Mutating a nanobody against a copper-binding protein

The starting design is a 113-residue nanobody that meets its target, a copper-binding protein from Planctomycetota, largely through CDR2, with help from CDR1, CDR3 and the framework. Every structure here is computed, so read each effect on binding as a prediction rather than a measurement.

Target: MQTSRRLLTLGIILGLGLAAGCQRGPSGKDAKGQSYELKGKVTAVDLKKPAVTLDHQDIPGLMKAMQMEFRVEDAKLLEGIKPGDEVKGELVKEDSGPVITRLQKTVREP

Starting design: DVQLQASGGGSVQAGGSLRLSCVASQNISRFYSMGWYRQVPGSQRERVALIWGPLTFYAGSVEGRFTISRDNAKNSIYLQMNNLKPEDSAVYYCRADGKDSYWGQGTQVTVSS

The predicted pose of the binder on its target:
């Protein structure tokens, strides 16, 4: 998946005909099991994978704002979620990469 | 039913370089992540490098020396291994994670002093 910001600075891998340059993420032993707060607007939902595509805000220590598909840990997290919703959640690093472990709609404050 | 074929292993002297390739039998854009793992006999398999979405992650022991890359048109990922050390000797496996997870067969890397 490509991004409009930090991902486009895939200069470490650029110089090839590959479309899929990558930004280096955080590394080291402390990154295992690390959690990150996730906020954004839902652009798509896939109940079968299961996954959600978000136009997300910066995730400090992980990545810049972009639109990206995220795997969710449990399809029940997607219940009641639809395109256009503003959401917040938690992203946890696993051995196969980050996965959403919490996801809920944010309501506008009165 | 996804098959991953790893290749490119071999023997090199310390300080040398090798490039591993992993070709998938299906479109790799379907996976959330792909990566390289290595194992020496008697030890657990450890993650060496991972591509997840737009990001790459590396084990601390290979940071700055190894580079993972992806070529969607060829359904492949690669591991460029520079400045190899004897402790990098292992069987290297590629792995793909999507709805299900798949392992490739290993390719032996041997680095002599």
């Amino acid at each position: 998946m490509q991004t409009s910001r930090r991902l486009l600075t895939l200069g470490i891998i650029l110089g090839l005909g590959l479309a899929a340059g990558c930004q280096r993420g955080p590394s080291g032993k402390d990154a295992k099991g690390q959690s990150y707060e996730l906020k954004g607007k839902v652009t798509a939902v896939d109940l079968k994978k299961p996954a959600v595509t978000l136009d997300h805000q910066d995730i400090p220590g992980l990545m810049k704002a972009m639109q990206m598909e995220f795997r969710v840990e449990d399809a029940k997290l997607l219940e009641g979620i639809k395109p256009g919703d503003e959401v917040k959640g938690e992203l946890v690093k696993e051995d196969s990469g980050p996965v959403i472990t919490r996801l809920q709609k944010t309501v506008r404050e009165p | 039913d996804v098959q991953l074929q790893a290749s490119g292993g071999g023997s090199v002297q310390a300080g040398g370089s090798l490039r591993l390739s992993c070709v998938a039998s299906q479109n790799i854009s379907r996976f959330y992540s792909m990566g390289w793992y290595r194992q020496v006999p008697g030890s657990q398999r450890e993650r060496v490098a991972l591509i997840w979405g737009p990001l790459t992650f590396y084990a601390g022991s290979v940071e700055g020396r190894f580079t993972i890359s992806r070529d969607n048109a060829k359904n492949s990922i690669y591991l460029q291994m520079n400045n190899l050390k004897p402790e990098d000797s292992a069987v290297y496996y590629c792995r793909a994670d999507g709805k299900d997870s798949y392992w490739g067969q290993g390719t032996q890397v041997t680095v002599s002093s």

Numbering is sequential along each chain. The binder's W52, P54 and L55 cover a hydrophobic patch that includes the target's M63, M66, M68 and F70. The binder's S33, Y37, R47, L50 and D97 gather around the target's loop at D95 and S96. Each trial mutates the incumbent, the best design so far.

Q: The binder's D97, in CDR3, rests against the target's S96. Would you expect D to P at position 97 to help it engage the target?

A: No, it should hinder engagement badly. The variant has no reliably modelled placement. Proline restricts the backbone and removes its amide hydrogen, which may distort the start of CDR3. D97 stays.

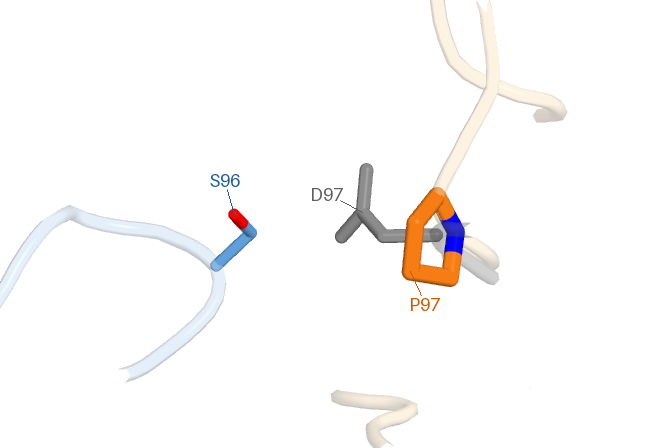
D to P at position 97 near the target's S96, overlaid on the earlier pose, with the old side chain gray, the new one orange and target residues blue. Dashes in these pictures mark polar contacts in a single prediction; the text goes by what most predictions agree on, which may be fewer bonds.

Q: In CDR2, L55 touches the target's Q23, L62 and M63, and T56 makes a backbone hydrogen bond with its G25. Which binds more strongly, the incumbent or a variant with L to A at position 55 and T to G at position 56?

A: The incumbent, by a wide predicted margin. The variant finds no dependable position. Alanine offers less hydrophobic surface and glycine may loosen the loop, but their effects cannot be separated.

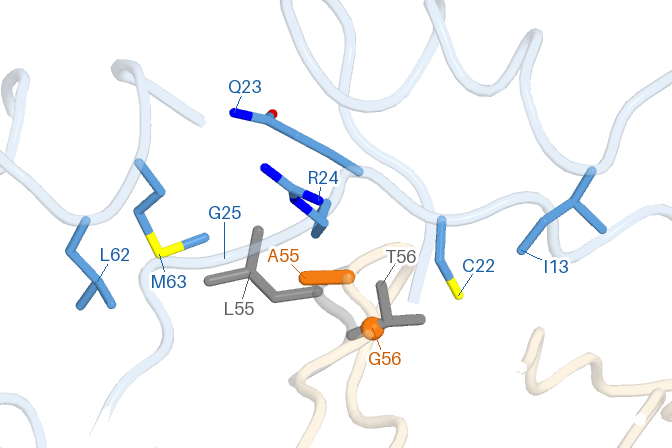
L to A at position 55 and T to G at position 56, overlaid on the earlier pose near the target's Q23, G25, L62 and M63.

Q: The binder's Y32, in CDR1, lies against the target's R71, and L50, in CDR2, against its S96. Is binding better after Y to I at position 32 and L to D at position 50, or not?

A: It is predicted to be much worse, with no trustworthy complex. Losing the flat ring could hurt, as could adding an acid near the target's acidic loop. Both mutations are dropped.

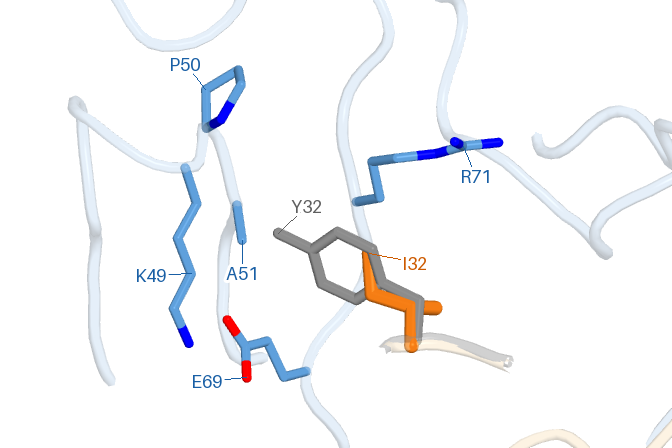
Y to I at position 32, overlaid on the earlier pose near the target's K49, E69 and R71.

Q: Y58, in CDR2, makes no lasting contact with the target. Does Y to L at position 58 compromise binding?

A: No, it roughly matches the incumbent in the prediction. Leucine makes no lasting contact either, which probably explains the tolerance, though the binder moves and its Y37 stops pressing against the target's D95. Y58 stays.

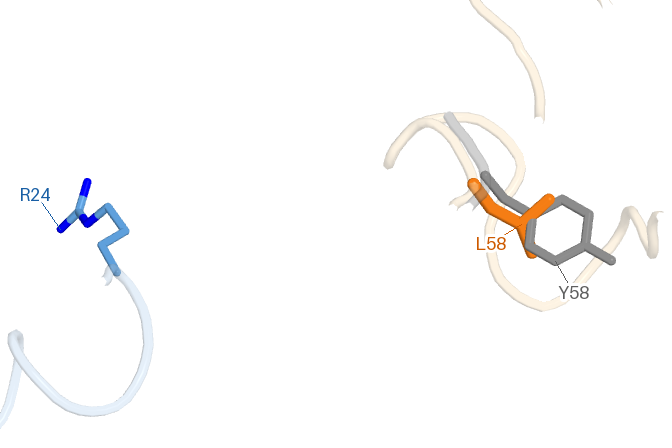
Y to L at position 58, with the target's R24.

Q: K99, in CDR3, only grazes the target's K48. Would K to P at position 99 be expected to raise or lower binding?

A: Raise it, most likely. The binder resettles with P99 against the target's K49. The mutation plausibly removes repulsion from these lysines and may also stiffen CDR3. This variant becomes the incumbent.

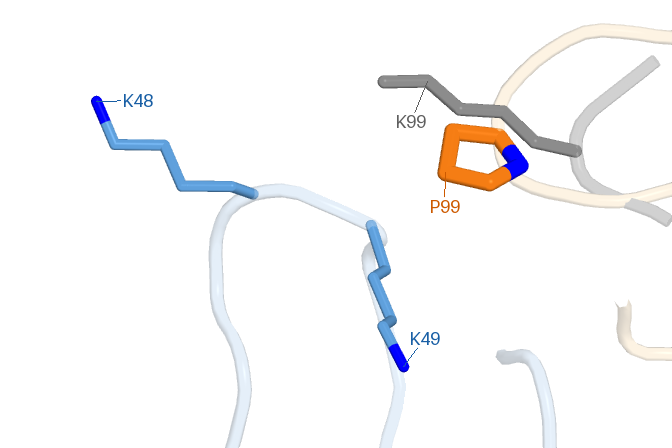
K to P at position 99, with the target's K48 and K49.

Q: The binder's D97 still touches the target's S96. Does D to N at position 97 cost us anything in binding?

A: No, it gains predicted binding. N97 keeps that contact, and the binder's R95 forms a salt bridge with the target's D95. Meanwhile the binder's W52 loses a hydrogen bond to the target's P98, and F57 leaves the target's K93. Asparagine probably suits this acidic loop by shedding aspartate's charge while keeping its shape, which proline does not. N97 joins P99 in the incumbent.

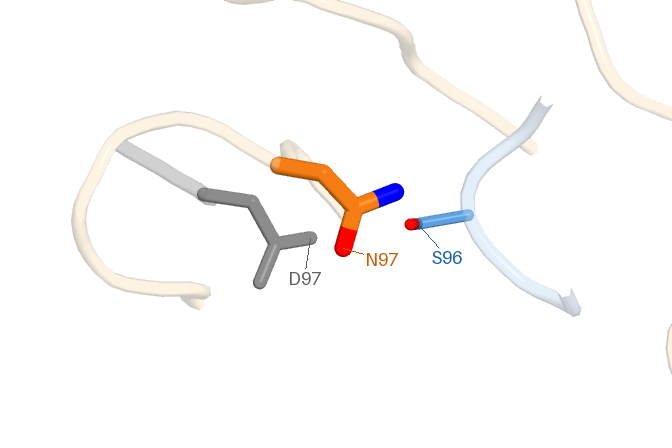
D to N at position 97, with the target's S96.

Q: G53, in CDR2, just brushes the target's M68. Would you expect G to R at position 53 to help engagement?

A: No, it should hinder it severely, and no credible arrangement emerges. Between the binder's W52 and P54, a long charged side chain probably crowds the hydrophobic patch, and the turn may need glycine's flexibility. G53 stays.

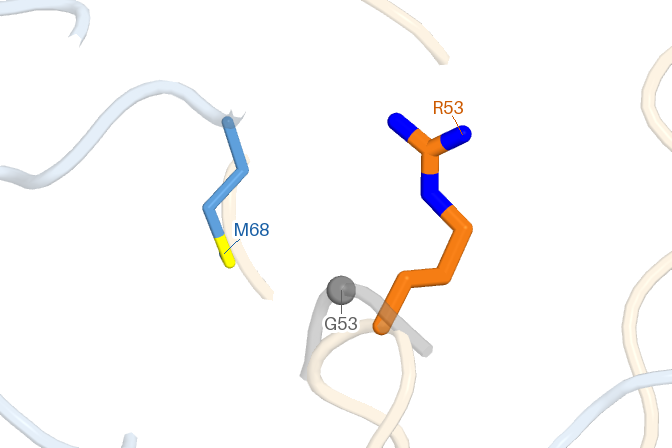
G to R at position 53, overlaid on the earlier pose near the target's M68.

Q: S33, in CDR1, hydrogen-bonds to the backbone of the target's S96. Rank S to L at position 33 against the incumbent: which binds more strongly?

A: The incumbent is predicted to be far stronger, and the variant cannot be placed reliably. Leucine lacks the hydroxyl and is probably too bulky for this spot. S33 stays.

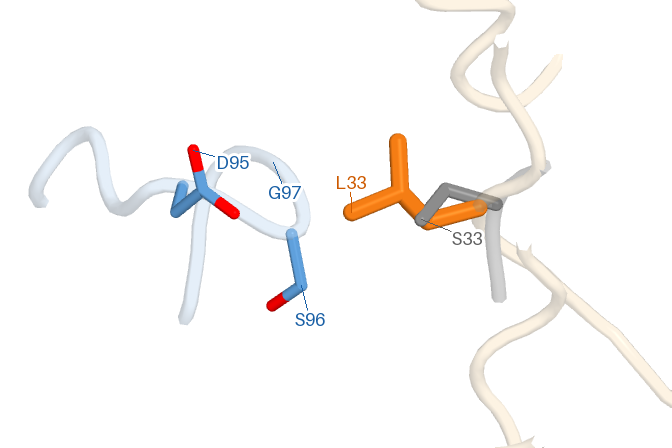
S to L at position 33, overlaid on the earlier pose near the target's D95, S96 and G97.

Q: The binder's T56 now touches the target's C22 and hydrogen-bonds with the backbone at Q23 and G25. Is binding better after T to K at position 56, or not?

A: Not better; it is predicted to be about unchanged. K56 has no persistent partner. As the binder moves, its I51 and P54 also release the target's C22 and Q23, and its R47 loses a salt bridge to the target's D30. Its F57 picks up the target's K93 and P98, perhaps compensating. T56 stays.

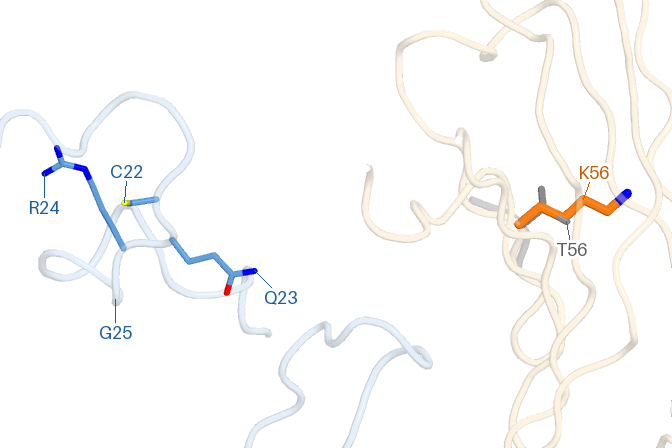
T to K at position 56, with the target's C22 to G25.

Q: The binder's Y32 now lies against the target's K49 and R71. Does Y to L at position 32 compromise binding?

A: Yes, heavily, in the prediction. L32 touches the target's E69 and R71 but not K49. The repositioned binder gains a hydrogen bond from Y37 to the target's D95 backbone but loses contacts with its C22, Q23 and D30. A flat ring probably spans the long lysine and arginine side chains better than leucine can. Y32 stays.

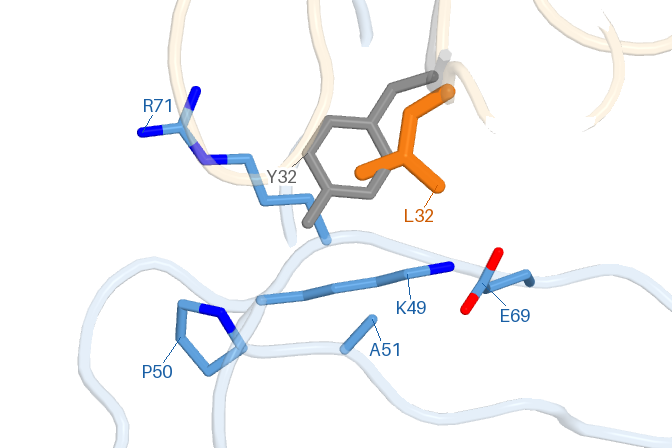
Y to L at position 32, with the target's K49, E69 and R71.

Q: With Y32 against the target's K49 and R71, and T56 along its C22, Q23 and G25, would Y to R at position 32 plus T to S at position 56 be expected to raise or lower binding?

A: Lower it sharply, most likely. No convincing complex forms. Arginine may be repelled by those positive target residues, though this pairing does not isolate it. The incumbent stands.

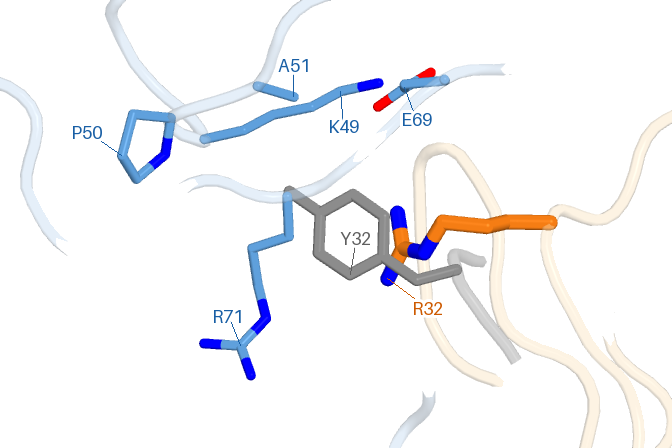
Y to R at position 32, with the target's K49, E69 and R71.

Q: The binder's S33 hydrogen-bonds to the target's S96 backbone. Does S to T at position 33 cost us anything?

A: Yes, much predicted binding is lost. T33 keeps the bond, and the displaced binder adds hydrogen bonds to the target's P50, E94 and D95 while releasing its C22 and Q23. These contacts do not explain the drop. Since leucine also fares badly, there may be no room for anything larger than serine. S33 stays.

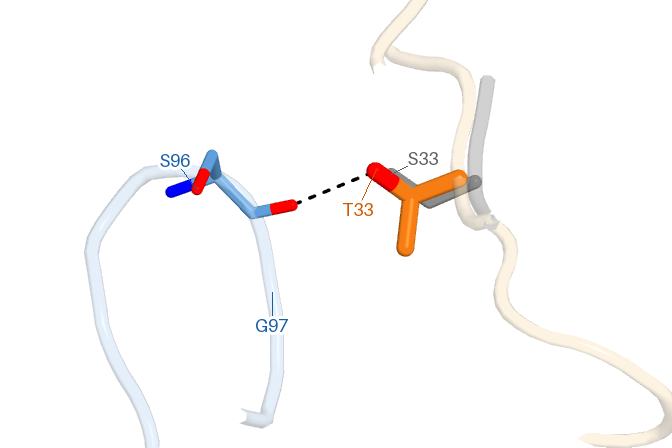
S to T at position 33, with the target's S96 and G97.

Q: Y32 still contacts the target's K49 and R71, and T56 its C22, Q23 and G25. Would you expect Y to F at position 32 plus T to S at position 56 to help engagement?

A: Yes, it should help. F32 reaches the target's A51 and E69 as well as K49 and R71. S56 has no stable contact, and CDR2 lets go of the target's C22 and Q23 while F57 gains its K93 and P98. Without the hydroxyl, the ring may nestle more closely, but neither mutation is tested alone. Both enter the incumbent.

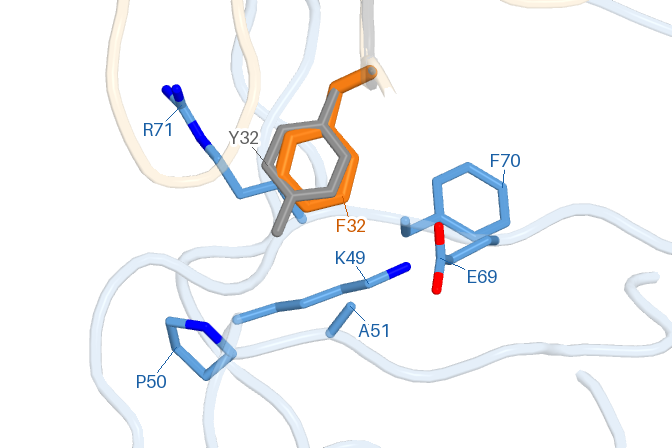
Y to F at position 32 near the target's K49, A51, E69 and R71, with the old binder overlaid on the new pose.

Q: The binder's L50 sits against the target's S96. Rank L to F at position 50 against the incumbent: which binds more strongly?

A: The incumbent appears far stronger. F50 touches the target's S96 and G97, and the binder's W52 gains the target's L91 while F57 loses its P98. The larger ring may push the binder out of its best fit despite the added contact. L50 stays.

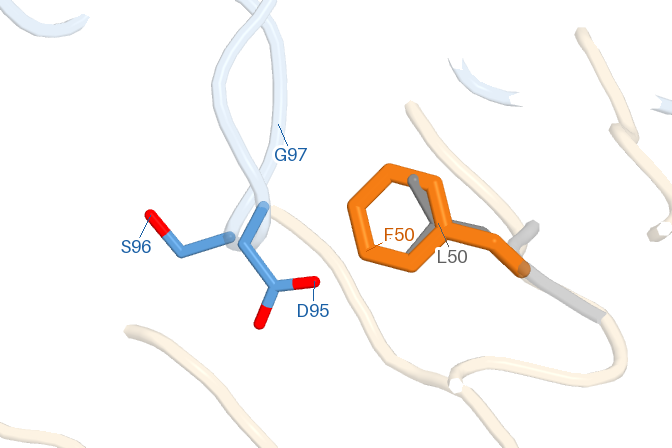
L to F at position 50 near the target's D95, S96 and G97, with the old binder overlaid on the new pose.

Q: F32 contacts the target's K49, A51, E69 and R71, and the binder's R95, in CDR3, forms a salt bridge with the target's D95. Is binding better after F to Y at position 32 and R to K at position 95, or not?

A: It is predicted to be worse. K95 keeps the salt bridge. In a slightly different interface, Y32 hydrogen-bonds to the target's K49 backbone and retains K49 and R71, but loses A51 and E69. This fits a preference for phenylalanine, though lysine may contribute to the loss. Neither mutation is kept.

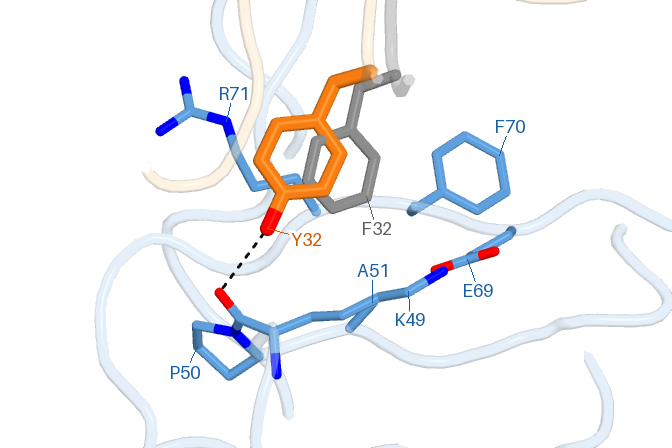
F to Y at position 32, with the target's K49, A51, E69 and R71.

Q: F32 rests on the target's K49, A51, E69 and R71, and N97 on its S96. Do F to L at position 32 and N to H at position 97 compromise binding?

A: Yes, the predicted loss is large. L32 retains only the target's E69 and R71, while H97 still touches S96. Leucine at position 32 fares badly on its own, so the missing ring may be explanation enough, leaving histidine's effect unknown. The incumbent stands.

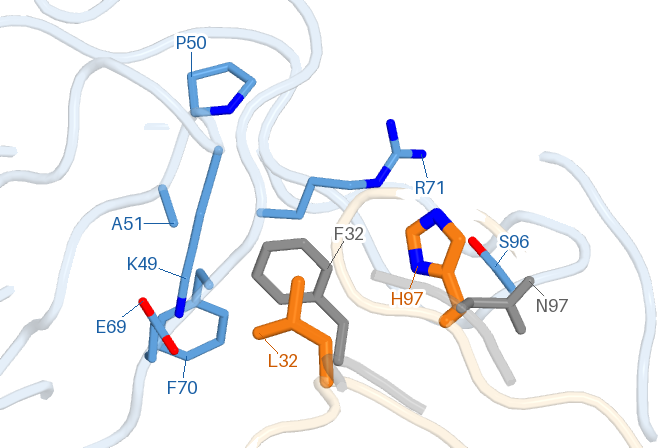
F to L at position 32 and N to H at position 97, with the target's K49, A51, E69, R71 and S96.

The best design carries Y to F at position 32, T to S at position 56, D to N at position 97 and K to P at position 99. It has a confidently modelled interface and is predicted to bind far better than the start.

Final design: DVQLQASGGGSVQAGGSLRLSCVASQNISRFFSMGWYRQVPGSQRERVALIWGPLSFYAGSVEGRFTISRDNAKNSIYLQMNNLKPEDSAVYYCRANGPDSYWGQGTQVTVSS

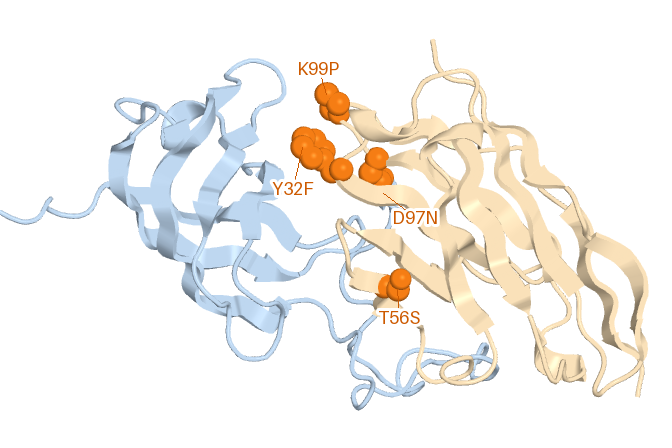
The whole final complex, with the target pale blue, the binder pale orange and side chains that differ from the start as orange spheres.

The predictions favor a hydrophobic CDR2, with W52, P54, L55 and F57 covering the target's L62, M63, M66, M68, F70 and P98, and glycine kept at position 53. At position 32 they favor an aromatic ring, probably phenylalanine, across the target's K49, A51, E69 and R71. Around the target's D95 and S96, the favored binder has a small serine at 33, leucine at 50 and neutral asparagine at 97, with Y37, R47 and R95 as polar partners for D95. Proline at 99 suits the target's nearby lysines, while positions 56 and 58 look more tolerant.

The predictions argue against extra bulk at binder positions 33, 50 and 53, losing the ring at 32, proline at 97, and charges that match those of the neighboring target residues.